Biochemist: The target is Replication factor A protein 3 from Mucoromycotina.

Target sequence: MEKPTPRINSGLRQKYIDKTVRLTGKVVSFTGESALVESSDGGQIIIKTNRDTTWGTSYVELIGRVEKDFTFTEFSSINLGENIDLKLVDKVVEYGQKYPDLFE

Starting nanobody, numbered sequentially along the chain: QVQLVESGGGLVQAGGSLRLSCAASGITSSSSIMGWYRQAPGKERELVAGILLRGGITYYADSVKGRFTISRDNAKNTVYLQMNSLKPEDTAVYYCAALVAEGVLRQYWGQGTQVTVSS

Here is the predicted structure of the unmutated complex.
């Protein structure tokens, strides 16, 4: 069985260069072609957004690729609303790395 | 739909104990974390303790380690926070929260229960 797409934070980007991952974060700024997103560990990541991307909430979940320069190319995104605490999200990231069988 | 209902708050003298309960309905995912936050007047909401529903892995804020214990009753889908050696600094509204990580990530919040620790 193929593993689910992993959830990462900014600190895990080295491990996942050129891989497709999920990234949850808070939108800091958005200029139409790029965005700055604060990931669950507090690190800010430059996102190369889809041409058609529109984000309507402060928190988003992205599927995309980690680039060699540590930017993130967005393939798709989902609005998560306003009621996310990234500290708990980061526990999901941490435990997904440490105990992957618990996050199938 | 997920619903979280807290209970067990109240007034207690310093050094005493309380047990908070959070009854959850609608959570079926093994990749869910449930936890307790607290918010004192004029302060930011703080994650106090958490438990991964599958596997029972726990987390505690440094300020409560050794005094607070999070646990769950799988049969009732209920999470508990046992609070021992309470201090006035623990006075806050305590909120249950759930993070469902299966599929699209979703976070849910209870209404809160007041804990007041008198000196």
């Amino acid at each position: 069985m193929e593993k689910p797409t992993p959830r990462i934070n900014s600190g895990l980007r080295q491990k996942y260069i050129d891989k497709t991952v999920r990234l949850t974060g808070k939108v800091v700024s958005f200029t139409g072609e790029s965005a700055l997103v604060e990931s669950s560990d507090g690190g800010q990541i430059i996102i190369k957004t889809n041409r058609d991307t529109t984000w309507g909430t402060s928190y988003v979940e992205l599927i995309g690729r980690v680039e060699k320069d540590f930017t993130f190319t967005e393939f798709s995104s989902i609005n998560l609303g306003e009621n996310i605490d990234l500290k708990l999200v980061d526990k999901v990231v941490e435990y997904g790395q440490k105990y992957p069988d618990l996050f199938e | 739909q997920v619903q979280l209902v807290e209970s067990g708050g109240g007034l207690v003298q310093a050094g005493g104990s309380l047990r908070l309960s959070c009854a959850a309905s609608g959570i079926t995912s093994s990749s869910s974390i449930m936890g307790w936050y607290r918010q004192a007047p004029g302060k930011e909401r703080e994650l106090v303790a958490g438990i991964l529903l599958r596997g029972g892995i726990t987390y505690y804020a440094d300020s409560v380690k050794g005094r607070f214990t999070i646990s769950r009753d799988n049969a009732k889908n209920t999470v508990y926070l046992q609070m021992n050696s309470l201090k006035p600094e623990d006075t806050a509204v305590y909120y249950c929260a759930a993070l469902v990580a299966e599929g699209v990530l979703r976070q849910y919040w209870g209404q809160g229960t007041q804990v007041t620790v008198s000196s």

Structural biologist: All the structures and binding outcomes here are computed predictions, not measurements.

Biochemist: What does L52M do in the binder's CDR2?

Structural biologist: Leu52 lies against the target's Tyr95, Leu102 and Phe103. Predicted affinity is about the same with methionine. It keeps those partners, so either hydrophobic side chain seems to fit, although binder Ile33 loses target Tyr95. The starting sequence remains the working design.

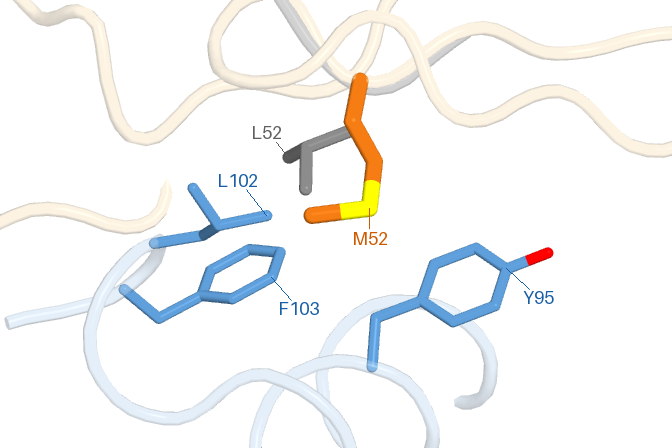
L52M, with the old side chain gray, the new one orange, and target Tyr95, Leu102 and Phe103 blue. Each close-up shows one of several predicted models, with close polar atoms joined by dashes; the description keeps to bonds found in a majority of the models.

Biochemist: And L52I/L99K?

Structural biologist: Besides Leu52, this replaces CDR3's Leu99, which rests on the target's helical Leu88, Val89 and Val92. The predicted loss is large, and both leucines stay. The variant cannot be placed reliably on the target. Burying lysine's charge is a plausible cause, but neither mutation is isolated.

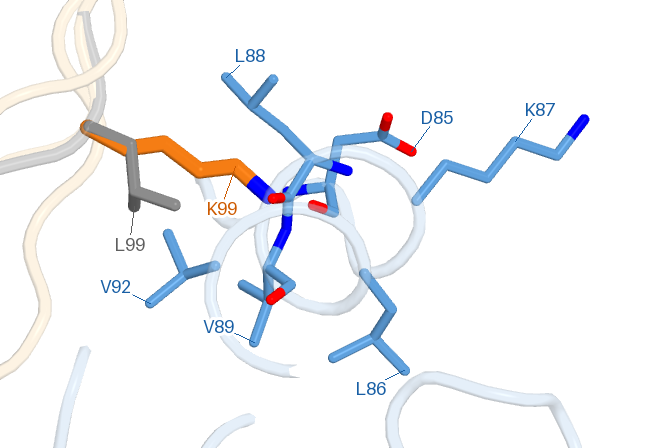
L99K laid onto the earlier design's pose, near target Leu88, Val89 and Val92.

Biochemist: What about G103P in CDR3?

Structural biologist: Gly103 hydrogen-bonds through its backbone to target Arg7 and Arg22. The variant is predicted to bind better and becomes the working design. Proline only grazes Arg22, and binder Ala101 loses target Val92, but binder Glu102 now forms salt bridges with both arginines and touches target Pro4. Proline may restrain the loop in a shape that presents this glutamate.

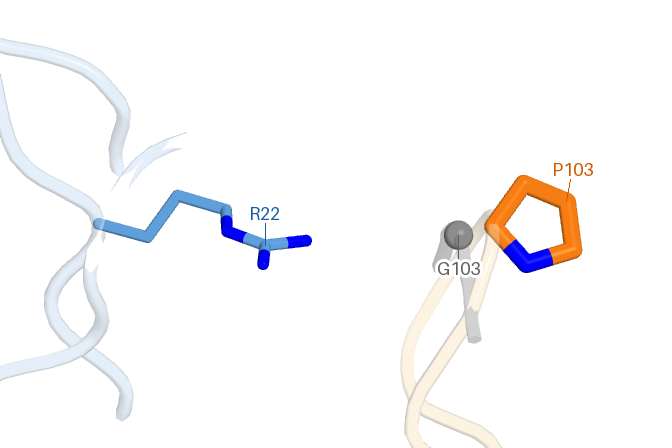
G103P beside target Arg22.

Biochemist: How does V100L fare?

Structural biologist: Val100, in CDR3, has no steady partner on the target. Predicted binding is essentially unchanged, so valine stays. Leucine finds no partner either, which probably explains it.

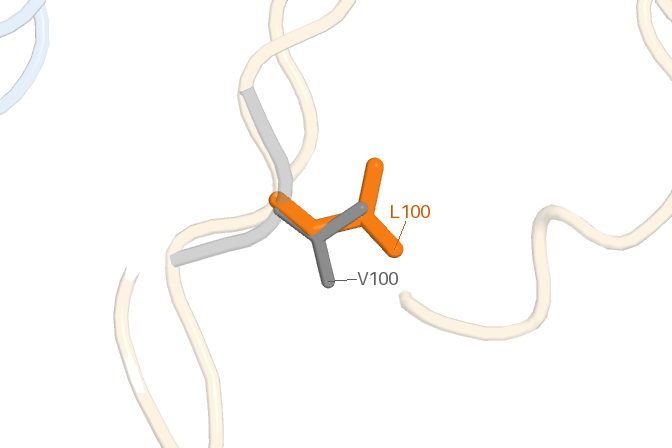
V100L, with no target residue close enough to be drawn.

Biochemist: And L105H, further along that loop?

Structural biologist: Leu105 sits against target Arg7 and Val89. Predicted affinity is far lower, so leucine is retained. Histidine keeps only Val89 and, among other shifts, binder Leu47 and Leu99 lose contacts with the target helix. A polar ring probably suits this largely hydrophobic site poorly.

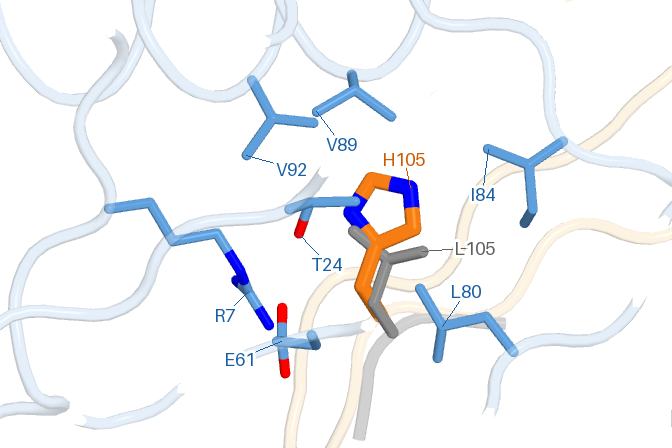
L105H among target Arg7, Thr24, Leu80 and Val89.

Biochemist: What happens with I33T in CDR1?

Structural biologist: Ile33 spans Leu88, Lys91, Val92 and Tyr95 on the target helix. The mutation brings a predicted loss and is dropped. Threonine reaches only Leu88, suggesting it is too small and polar to cover this face.

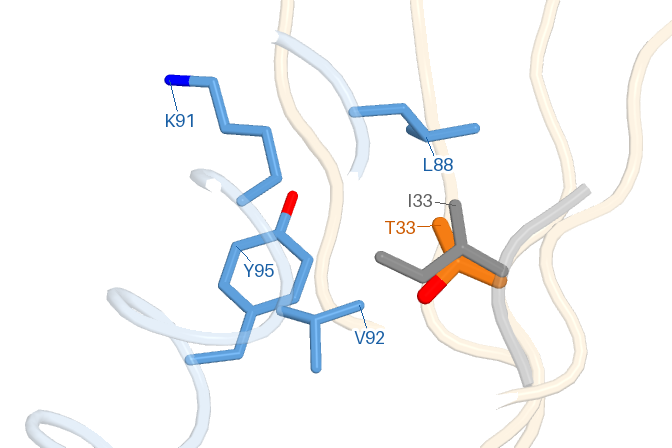
I33T facing target Leu88, Lys91, Val92 and Tyr95.

Biochemist: And Y59A in CDR2?

Structural biologist: Tyr59 leans on target Lys91. The variant is predicted to bind worse, so tyrosine stays. Alanine just brushes target Lys91 and Tyr95, presumably giving up the ring's packing along the hydrocarbon part of the lysine.

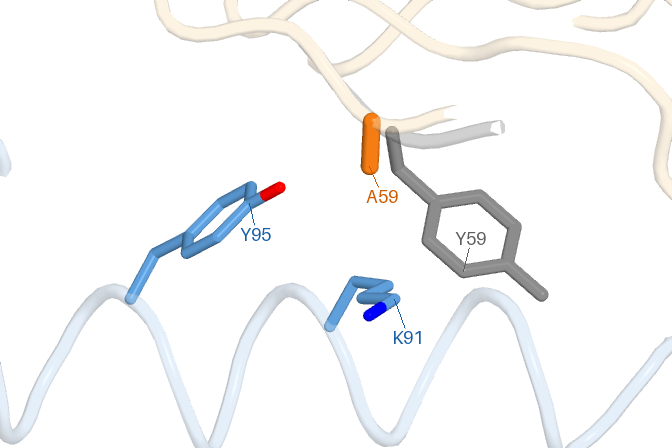
Y59A near target Lys91 and Tyr95.

Biochemist: What does L99Y do?

Structural biologist: Binder Leu99 covers target Leu88, Val89 and Val92. Tyrosine gives a large predicted loss and is not kept. It retains those partners and even hydrogen-bonds to the backbone of target Asp85. However, binder Ile33 loses target Lys91 and Val92, and binder Leu47 loses Leu88. The bulky ring may push its neighbours off the helix.

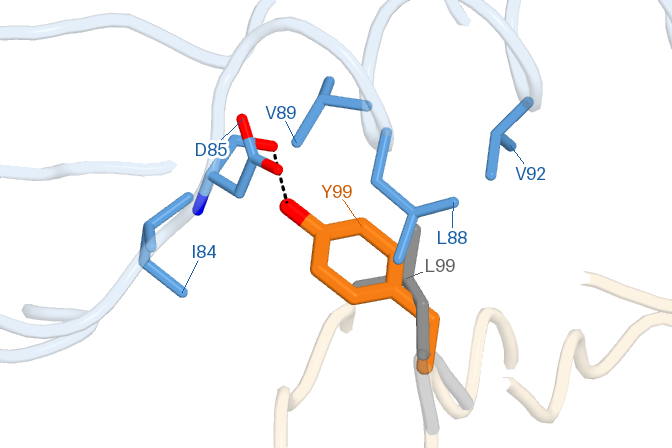
L99Y against target Asp85, Leu88, Val89 and Val92.

Biochemist: How about A101V in CDR3?

Structural biologist: Ala101 currently makes just a backbone hydrogen bond to target Arg7. Predicted affinity is higher with valine, which joins the working design. It keeps that bond and reaches target Val92 and Phe103, probably filling hydrophobic space that alanine leaves empty. Binder Arg106 also gains a hydrogen bond to the backbone of target Asn79.

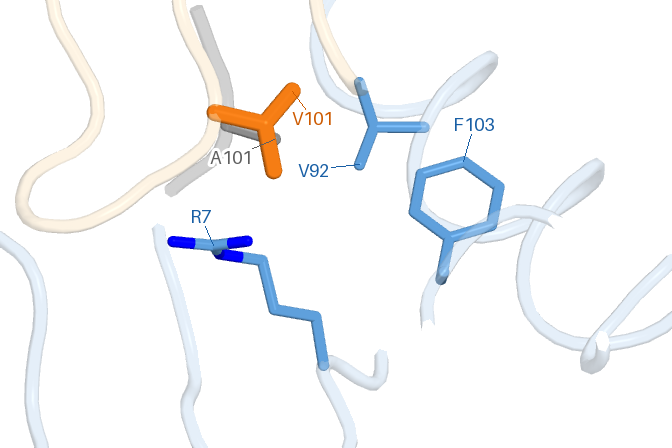
A101V with target Arg7, Val92 and Phe103.

Biochemist: And Y59F?

Structural biologist: This removes the hydroxyl from the binder ring lying on target Lys91. It is a predicted gain, and is carried forward. Phenylalanine contacts target Leu88 and Tyr95 as well as Lys91, so the less polar ring seems to settle more fully onto the helix.

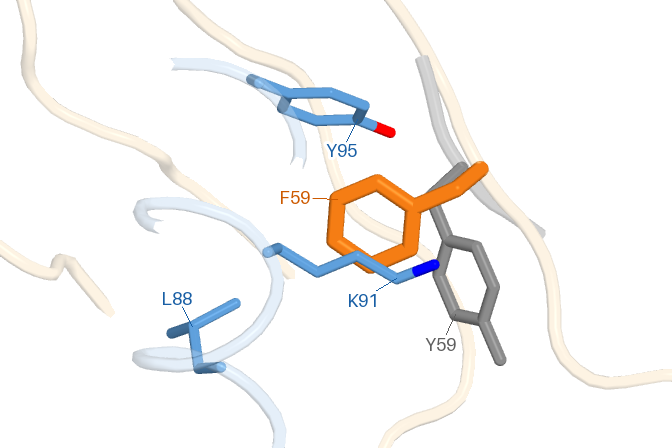
Y59F beside target Leu88, Lys91 and Tyr95.

Biochemist: What comes of Q107M in CDR3?

Structural biologist: Gln107 touches target Ile84 and hydrogen-bonds to the backbone of Asp85. Predicted affinity hardly moves, and glutamine stays. Methionine lies against target Ile84, Asp85 and Leu88, while binder Leu52 loses target Tyr95. The added packing may roughly offset the missing hydrogen bond.

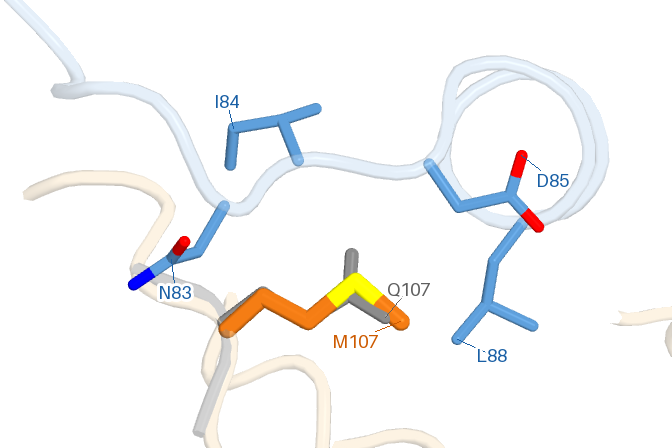
Q107M near target Ile84, Asp85 and Leu88.

Biochemist: What does I33T do in the current working design?

Structural biologist: Here Ile33 contacts target Leu88, Lys91 and Val92. The variant is predicted to bind far worse and is set aside. Threonine scarcely reaches Leu88 and Val92, binder Leu52 and Val101 each lose a hydrophobic contact, and binder Glu102 loses its salt bridge to target Arg7. Isoleucine may help seat the other loops too.

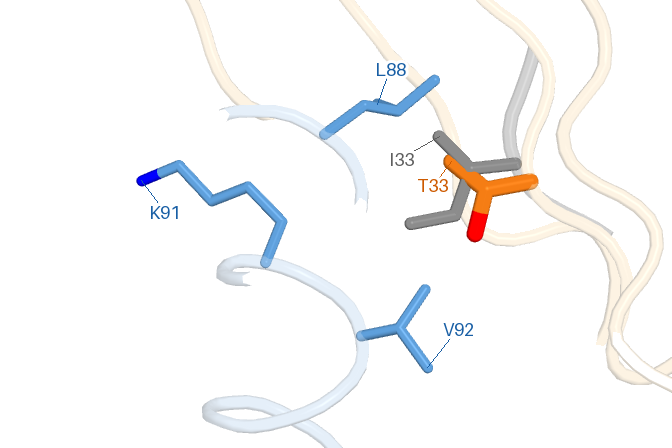
I33T opposite target Leu88, Lys91 and Val92.

Biochemist: And T58S/L105F?

Structural biologist: Thr58 in CDR2 skims target Tyr95, while Leu105 now meets target Arg7, Thr24 and Leu80. Predicted binding stays level, so neither mutation is adopted. Serine skims Tyr95 too. Phenylalanine keeps leucine's partners and adds target Val89 and Val92, but binder Ile33 and Leu52 each lose a helix contact. These changes may cancel, though the pair hides each mutation's own effect.

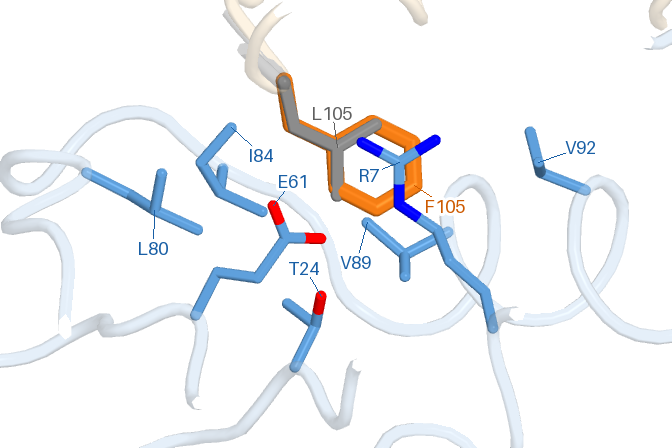
L105F among target Arg7, Thr24, Leu80, Val89 and Val92.

Biochemist: How does F59A compare?

Structural biologist: Binder Phe59 covers target Leu88, Lys91 and Tyr95. Predicted affinity is much lower with alanine, so phenylalanine remains. Only a faint contact with Tyr95 survives, supporting the idea that the ring's broad surface matters here.

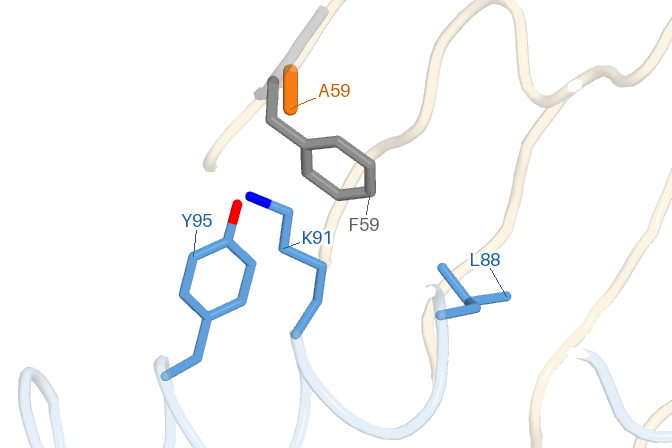
F59A facing target Leu88, Lys91 and Tyr95.

Biochemist: What about I57Q in CDR2?

Structural biologist: Ile57 rests on the target's Tyr95 and Tyr99. There is no clear predicted gain or loss, and isoleucine stays. Glutamine touches both rings, although binder Leu52 loses target Leu102. This position may be exposed enough to accept a polar tip.

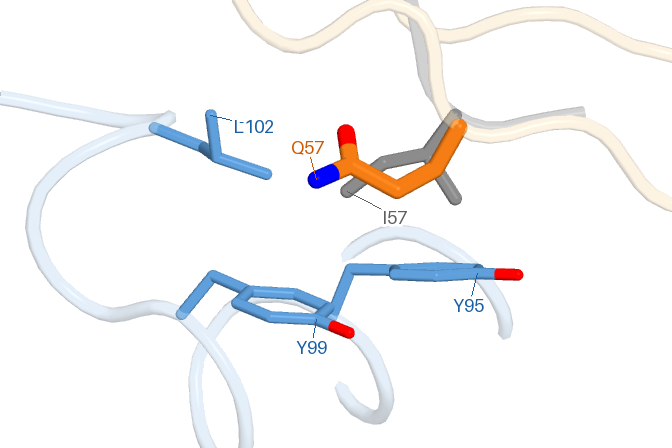
I57Q with target Tyr95, Tyr99 and Leu102.

Biochemist: And S31L/L52M?

Structural biologist: Ser31 in CDR1 only grazes target Leu102 and Phe103, while Leu52 contacts both, plus Tyr95. The variant is predicted to bind better and becomes the working design. Leu31 settles against Phe103, and Met52 against Tyr95 and Phe103. Elsewhere, binder Ile33 loses target Val92, Phe59 loses target Leu88, and Val101 loses its bond to target Arg7. Fuller burial of Phe103 may outweigh that. L52M alone is neutral in the starting design, which hints at Leu31, but without S31L alone the credit goes to the pair.

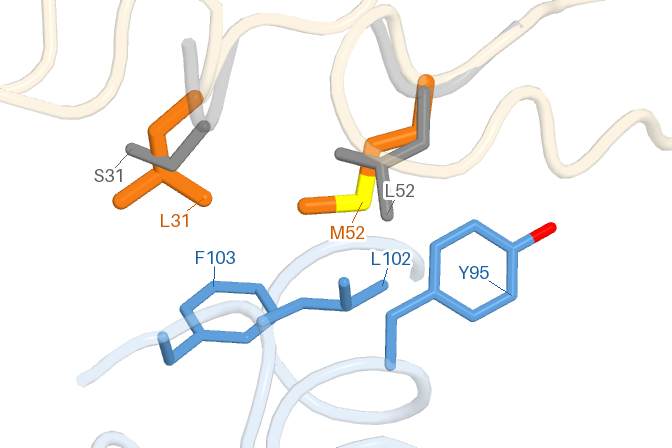
S31L/L52M beside target Tyr95, Leu102 and Phe103.

Biochemist: What does R106K do in CDR3?

Structural biologist: Arg106 hydrogen-bonds to the backbone of target Asn79. Predicted affinity is much the same, so arginine stays. Lysine loses the bond and only brushes target Ile84, suggesting that the bond contributes little.

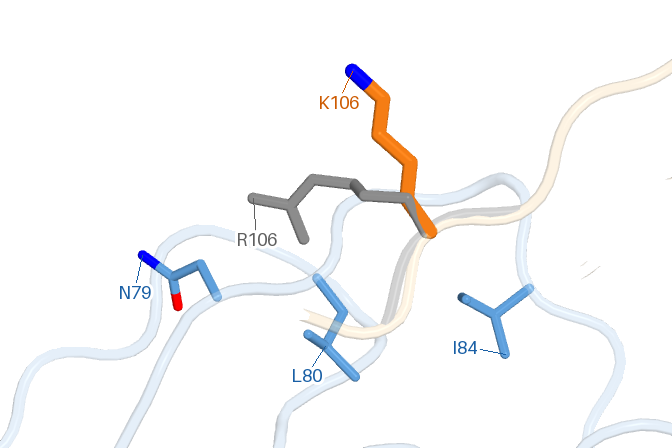
R106K near target Asn79, Leu80 and Ile84.

Biochemist: Which design comes out best overall?

Structural biologist: The one carrying S31L/L52M/Y59F/A101V/G103P. It is predicted to bind far better than the start, and its interface is modelled with confidence.

Final sequence: QVQLVESGGGLVQAGGSLRLSCAASGITSSLSIMGWYRQAPGKERELVAGIMLRGGITFYADSVKGRFTISRDNAKNTVYLQMNSLKPEDTAVYYCAALVVEPVLRQYWGQGTQVTVSS

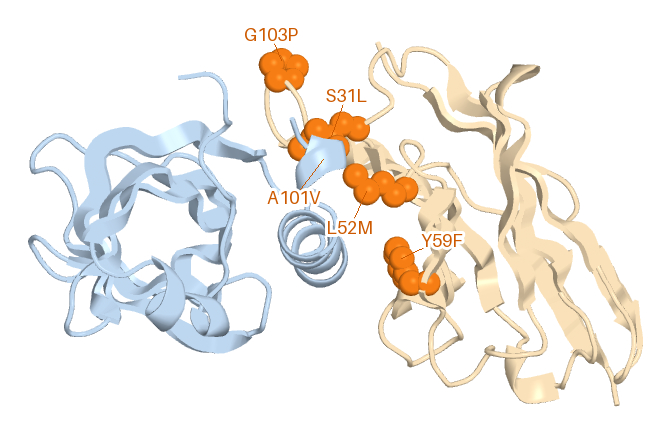
The whole final complex, with the target pale blue, the binder pale orange, and side chains that differ from the start as orange spheres.

Biochemist: So what does this target want from a binder?

Structural biologist: The predictions favor well-fitted hydrophobic cover for the target's helical face at Leu88, Val89, Lys91, Val92 and Tyr95. On the binder, that means aliphatic side chains at Ile33, Leu99 and Val101, and a ring at 59, preferably phenylalanine. Leu31 and Met52 together extend the cover to target Phe103, while Leu105 lies against target Arg7, Thr24 and Leu80.

Around that core, they favor binder Pro103, perhaps for loop shape. The best design also keeps hydrogen bonds from binder Tyr37, Gln107 and Trp109 to the target loop at Asn83 and Asp85, and from Arg54 to the backbone of target Leu102. Binder positions 57, 100, 106 and 107 tolerate the mutations tried, without a predicted gain.

The predictions argue against a small polar residue at binder position 33, removing the ring at 59, histidine at 105, and tyrosine or probably a charge at 99. A new contact is worth little if it costs neighbouring side chains their place on the helix.